Researcher: The target is a type II toxin-antitoxin system VapC family toxin from Candidatus Woesearchaeota: MRYFFDTYALVEIAEGSLSYEKYLESDAVTLKDNLAELYYFLLKKYDDKTADFFLDKFSKIAVELPITFIAKAMIFKHNHTKTRFSYIDCLGYIYSLENKRIFLTGDRAFEGMENVELVR

The starting nanobody, numbered sequentially along its chain, is: QVQLQESGGGLVQAGGSLRLSCAASGSVSDSDDKGWYRQAPGKQREFVAISNPSSTATAGSVKGRFTISRDNAKNTVYLQMNSLEPEDTAVYYCNVWLFIRMYWGQGTQVTVSA

Here is the predicted structure of the unmutated complex.
Amino acid sequence: MRYFFDTYALVEIAEGSLSYEKYLESDAVTLKDNLAELYYFLLKKYDDKTADFFLDKFSKIAVELPITFIAKAMIFKHNHTKTRFSYIDCLGYIYSLENKRIFLTGDRAFEGMENVELVR
Amino acid sequence: QVQLQESGGGLVQAGGSLRLSCAASGSVSDSDDKGWYRQAPGKQREFVAISNPSSTATAGSVKGRFTISRDNAKNTVYLQMNSLEPEDTAVYYCNVWLFIRMYWGQGTQVTVSA
């Protein structure tokens, strides 16, 4: 199975969640934008040394977002304003659809959406 | 395959100290990140500390009281726990990261009495 790890998933994995362990055997990627959010979360909750460890660890699965996906992601955001998805949520979700990867998240805002595996 | 064996847990009074050990065997190298997590009853597992050959990091809630260290000759990672509080009561798990994969020990119980 091929996955995209959103920021929620990255945080849960870094904090040792058992619910996410089976996905670590998968072909998984994330965006540098998601790593920026992870870093800020870890910086606030822990410190910069902790954030550095996990940034380095997950940088090995980071991929570049093709410029051509930006328009699709922002149109998607525009069409879903009531759900209040962040810019990064939309970039990751559209990247996942375009690259035939399952969007892995625990954010209930994505419940019931196409191509999402919701793990809490 | 990776095998992890924790030891050193037990019952200790508040203010006391314990040293946890985790012996690693199998496909584990000195460069692999090794760490400690804990899980208190009714709570989710939480990060405690992580190390590699050049640096360490420790969760803010235990910073200054807990120190992670390693002995590469024994392929062992340690958690020195000082000034223990009842809130530190948990099962402590050793882990190793091989690339993005995690391997866990069986855990060792630490109980801190008032």

Modeller: Every structure and binding outcome here is computed, not measured.

Researcher: Would you expect I50L+A59Y in the binder to destabilise the complex?

Modeller: Yes, it is predicted to be less stable, so the starting design remains our reference. In CDR2, L50 keeps target F53 and adds F54, while Y59 keeps target Y46 and hydrogen-bonds to T50. However, binder F47 loses target F54, and binder A57 loses target T50 and F53. The new contacts may displace existing packing.

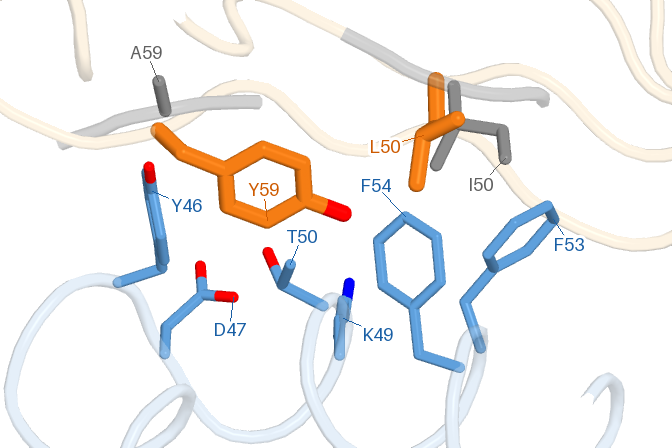
I50L+A59Y near target Y46, T50, F53 and F54, with old side chains gray, new ones orange and target residues blue. Each close-up shows one of several predicted models, with close polar atoms joined by dashes; the text follows the consensus of the predictions, so the two can differ.

Researcher: What is the net effect of S51D+N52D?

Modeller: A predicted loss in binding. Binder position 51 gives up its glancing contact with target F53, though D52 still meets that ring. Two neighbouring carboxylates may be poorly suited to an aromatic surface.

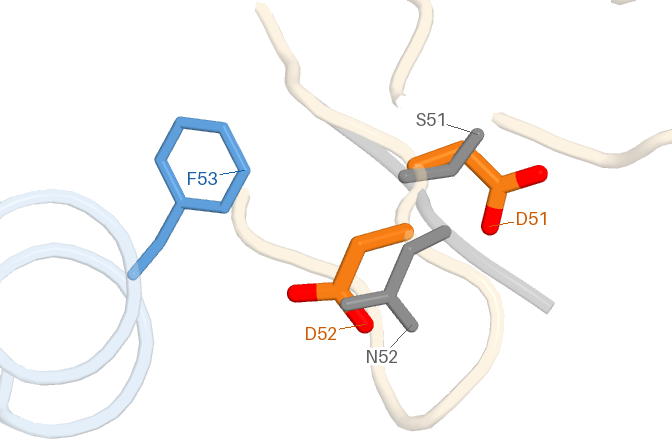
S51D+N52D beside target F53.

Researcher: Is N52L+T58R a stronger binder than the reference?

Modeller: No, it is predicted to be weaker. L52 lies against target F53 as asparagine does, while R58 loses threonine's faint contact with target D47 and T50. Binder A57 also leaves target F53. Either mutation could be responsible.

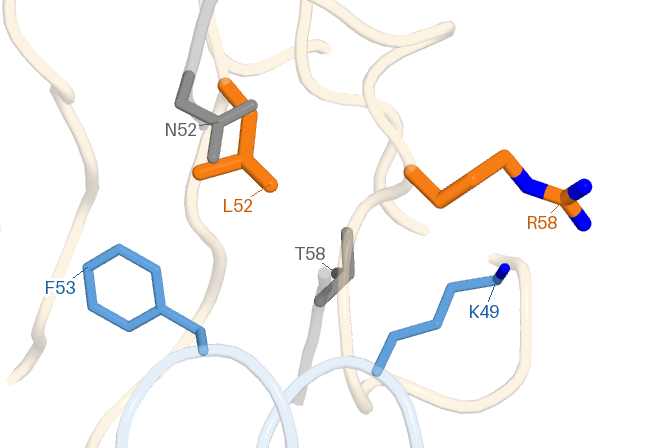
N52L+T58R with target K49 and F53.

Researcher: Would T56M+W97E destabilise the complex?

Modeller: Yes, the predicted destabilisation is large. In the reference, CDR3 residue W97 rests against target I13, F54 and K57, whereas binder T56 only grazes target K49 and F53. The variant cannot be placed reliably, so its contacts are unknown. Replacing a large ring with a charge beside hydrophobic residues is the likelier cause.

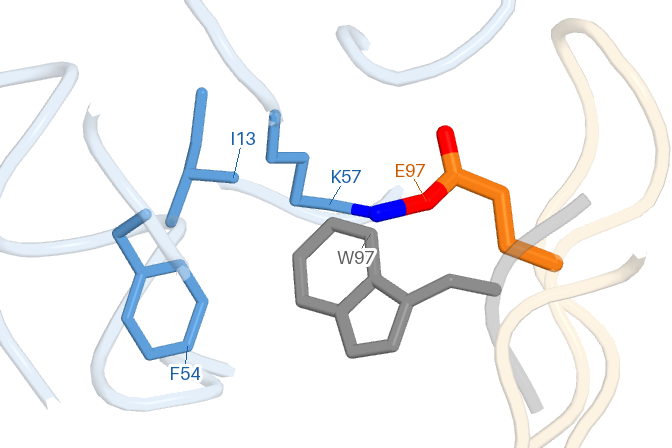
The W97E site with target I13, F54 and K57.

Researcher: What does S55D+M102Q do to binding overall?

Modeller: It gives a predicted gain and becomes the reference. S55 only brushes target F53, but D55 lies against it and forms a salt bridge with target K49. In CDR3, Q102 exchanges methionine's contact with target L24 for a hydrogen bond to the backbone of target I13. Both polar groups find partners, and either could explain the gain.

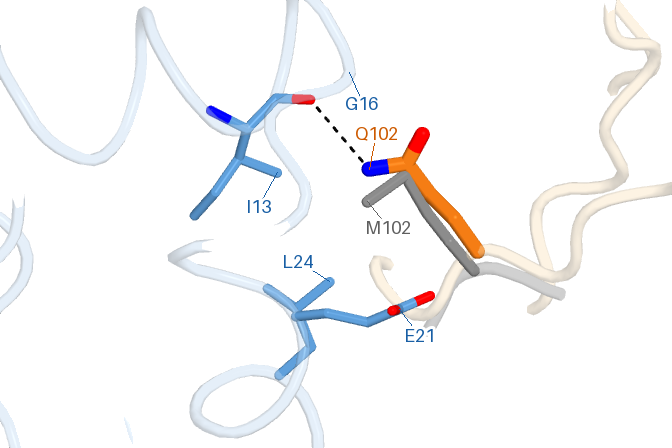
M102Q among target I13, G16, E21 and L24.

Researcher: Does I50F+F99L bind more strongly than this reference?

Modeller: No, modelled binding is far weaker. F50 still meets target F53, but binder A57 loses target T50 and F53, suggesting that the ring crowds CDR2. In CDR3, L99 retains target K60 and loses I61, which may also matter.

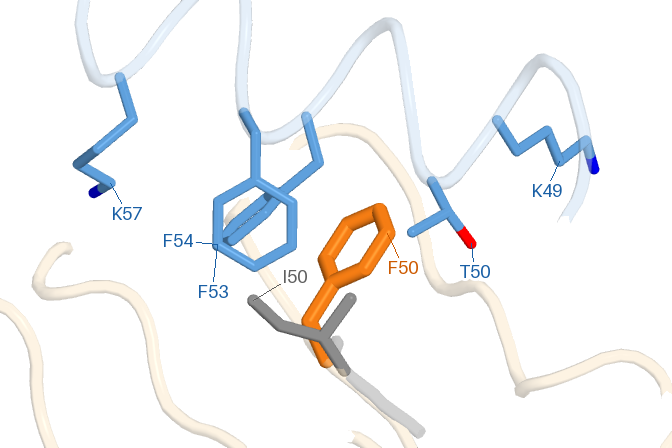
I50F near target T50, F53 and F54.

Researcher: Would you expect D55W+R101Y to destabilise the complex?

Modeller: Yes, severely, according to the prediction. W55 keeps target F53 but cannot form the salt bridge to K49, and binder N52 and A57 both leave that phenylalanine. In CDR3, Y101 adds target L24 to arginine's contact with E25. Removing two charges that complement the target may outweigh the added packing.

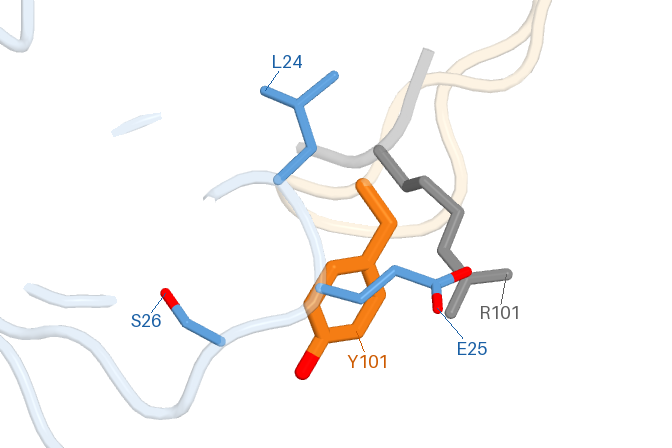
R101Y beside target L24, E25 and S26.

Researcher: What is the net effect of I50L+R101Y?

Modeller: A large predicted loss in binding. L50 again adds target F54 to F53, and Y101 adds target L24 to E25, so the contacts do not explain it. Both variants carrying Y101 fare very poorly, which casts suspicion on tyrosine without isolating it.

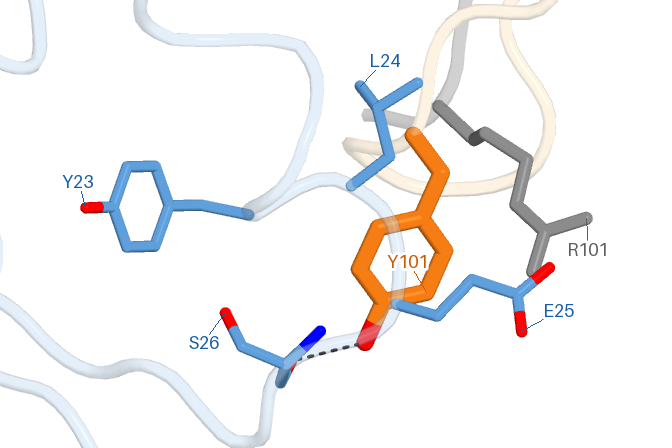
R101Y with target Y23, L24, E25 and S26.

Researcher: Is D55A+W97Q a stronger binder than the reference?

Modeller: No, it is computed to be weaker. A55 stays against target F53 but loses the K49 salt bridge. Q97 hydrogen-bonds to target K57, yet lacks tryptophan's contacts with target I13 and F54. One hydrogen bond probably cannot replace both a charge pair and a broad hydrophobic contact.

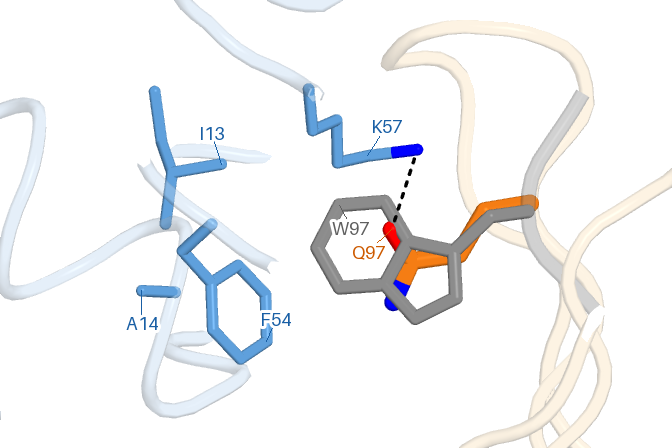
W97Q near target I13, A14, F54 and K57.

Researcher: Would I50Y+Q102E make the complex less stable?

Modeller: Yes, it is predicted to be far less stable, with no dependable bound arrangement. In the reference, I50 touches target F53 and Q102 bonds to the target I13 backbone. Tyrosine may be too bulky, and glutamate lacks glutamine's hydrogen-bond donor, but both explanations are inferences.

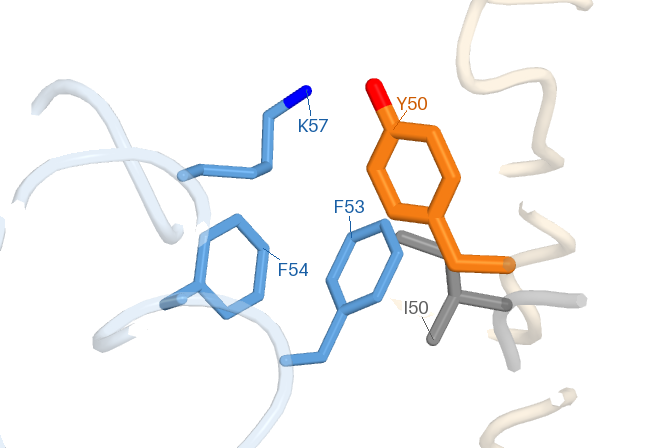
The I50Y site with target F53, F54 and K57.

Researcher: How does I50M+T58P change binding on balance?

Modeller: The prediction is a net loss. M50 preserves contact with target F53, while P58 loses the light touch on target D47 and T50. Neighbouring binder A57 comes away from target K49, T50 and F53. Proline may distort the backbone here, although methionine could contribute.

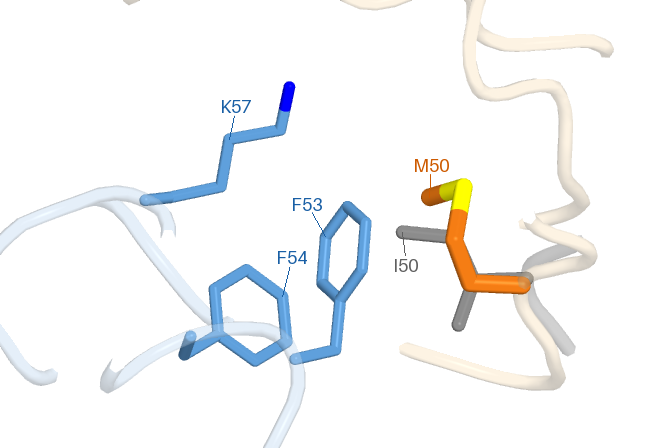
I50M beside target F53, F54 and K57.

Researcher: Does N52M+R101N bind more strongly than the reference?

Modeller: No, predicted binding is about equivalent, so the reference stays. M52 keeps target F53, and position 101 shifts from target E25 to L24. Neither original side chain seems indispensable, unless the two effects cancel.

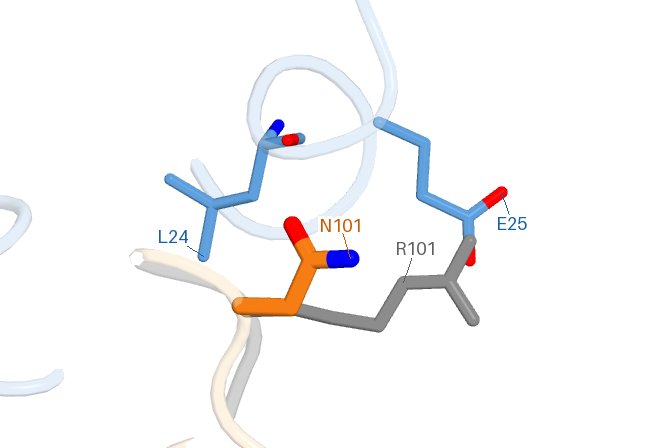
R101N with target L24 and E25.

Researcher: Would you expect T58V+F99L to destabilise the complex?

Modeller: No, it is predicted to be stabilised, and both mutations enter the reference. V58 grazes target D47 and T50 as threonine does, and L99 keeps target K60 while losing I61. Binder framework R45 gains a salt bridge to target E21 and a hydrogen bond to the G16 backbone. Those bonds also appear in both R101Y variants, so they are an incomplete explanation.

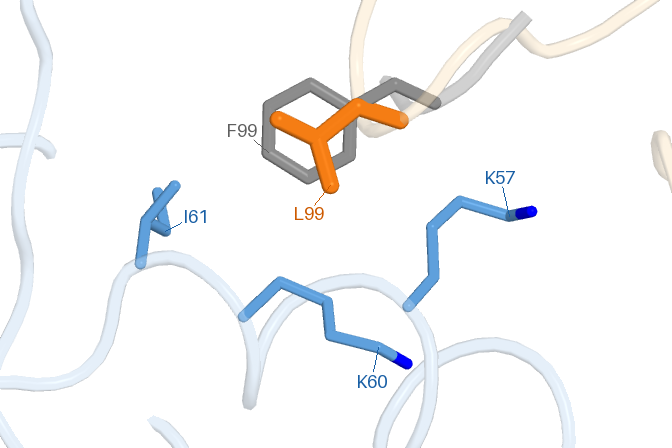
F99L near target K57, K60 and I61.

Researcher: What is the net effect of I50Y+S51G?

Modeller: A large loss in modelled binding. Y50 still meets target F53, but G51 loses serine's slight contact with it. Binder N52 leaves that ring too, and binder R45 loses its new bonds. Crowding by tyrosine or extra flexibility from glycine could unsettle CDR2.

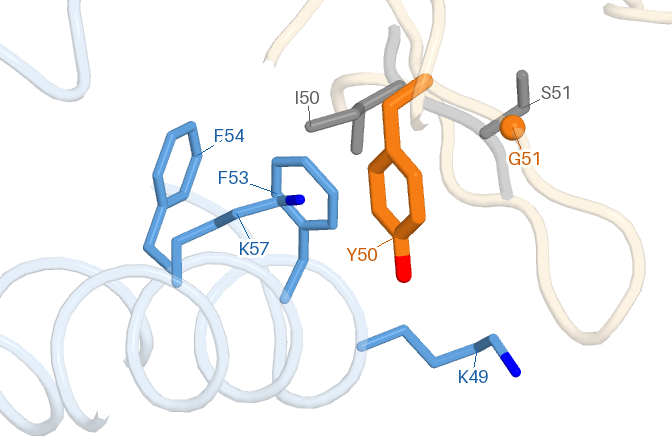
I50Y+S51G with target K49, F53, F54 and K57.

Researcher: Is I100L+R101L a stronger binder than the reference?

Modeller: No, it is expected to be weaker. Position 100 still touches target K57, F58 and I61, and position 101 still touches target E25, though without a complementary charge. That, or binder R45 losing its bonds to target G16 and E21, may account for the loss.

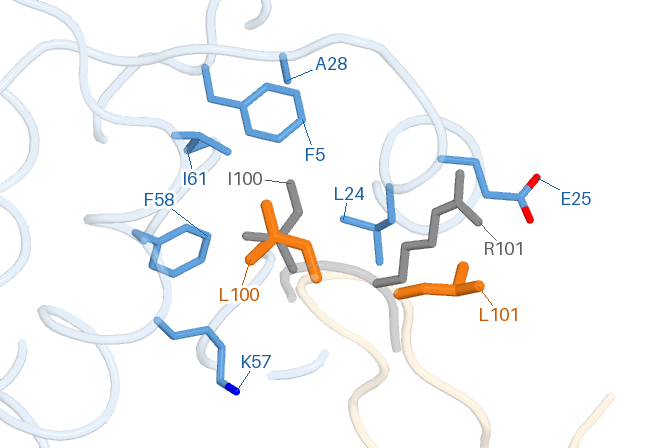
I100L+R101L near target E25, K57, F58 and I61.

Researcher: Would A59V+L99G destabilise the complex?

Modeller: No, the prediction is a more stable complex, which becomes the reference. V59 sits against target Y46 like alanine, but offers more hydrophobic surface. G99 gives up target K60 and only skims K57, while binder D33 and D55 add packing against their salt-bridge partners, target K57 and K49. Valine may fit more snugly, or glycine may relax CDR3.

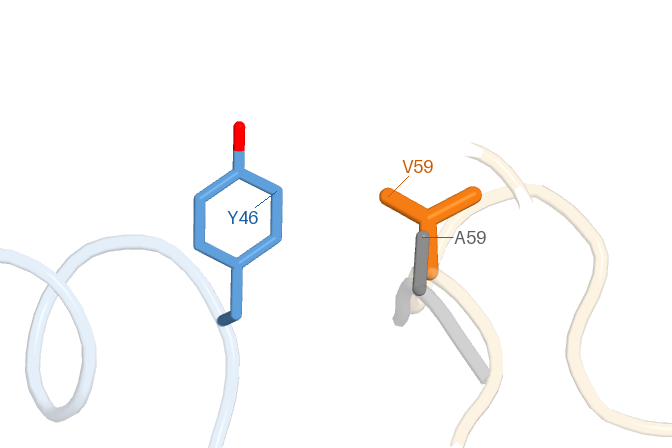
A59V beside target Y46.

Researcher: Which design is best overall?

Modeller: The one carrying S55D+T58V+A59V+F99G+M102Q, which has a confidently modelled interface and is predicted to bind far better than the start: QVQLQESGGGLVQAGGSLRLSCAASGSVSDSDDKGWYRQAPGKQREFVAISNPSDTAVVGSVKGRFTISRDNAKNTVYLQMNSLEPEDTAVYYCNVWLGIRQYWGQGTQVTVSA

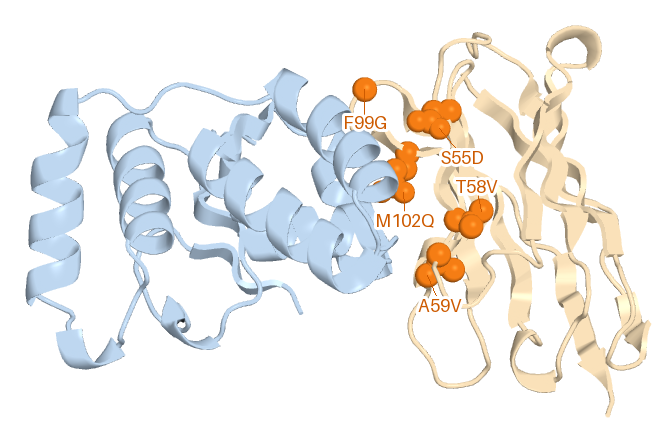
The final complex, with the target pale blue, the binder pale orange and side chains that differ from the start as orange spheres.

Researcher: What does this target want from a binder?

Modeller: The predictions favor compact packing around its aromatic residues: binder I50, N52 and A57 against target F53, binder V59 against target Y46, and framework F47 against target Y46 and F54. In CDR3, they favor a large ring at 97 for target I13 and F54, and isoleucine at 100 for target F58 and I61. Position 99 needs no side chain, and 58 accepts valine.

Around this core, they favor salt bridges from binder D33, R45, D55, K63 and R101 to target K57, E21, K49, D47 and E25, respectively. Binder Y37 and Q102 hydrogen-bond to the target backbone, and binder W104 to target E21.

They disfavor variants that replace binder I50, especially with an aromatic, make 97 polar, remove D55 or put tyrosine at 101. Because the mutations come in pairs, each single-position preference remains an inference.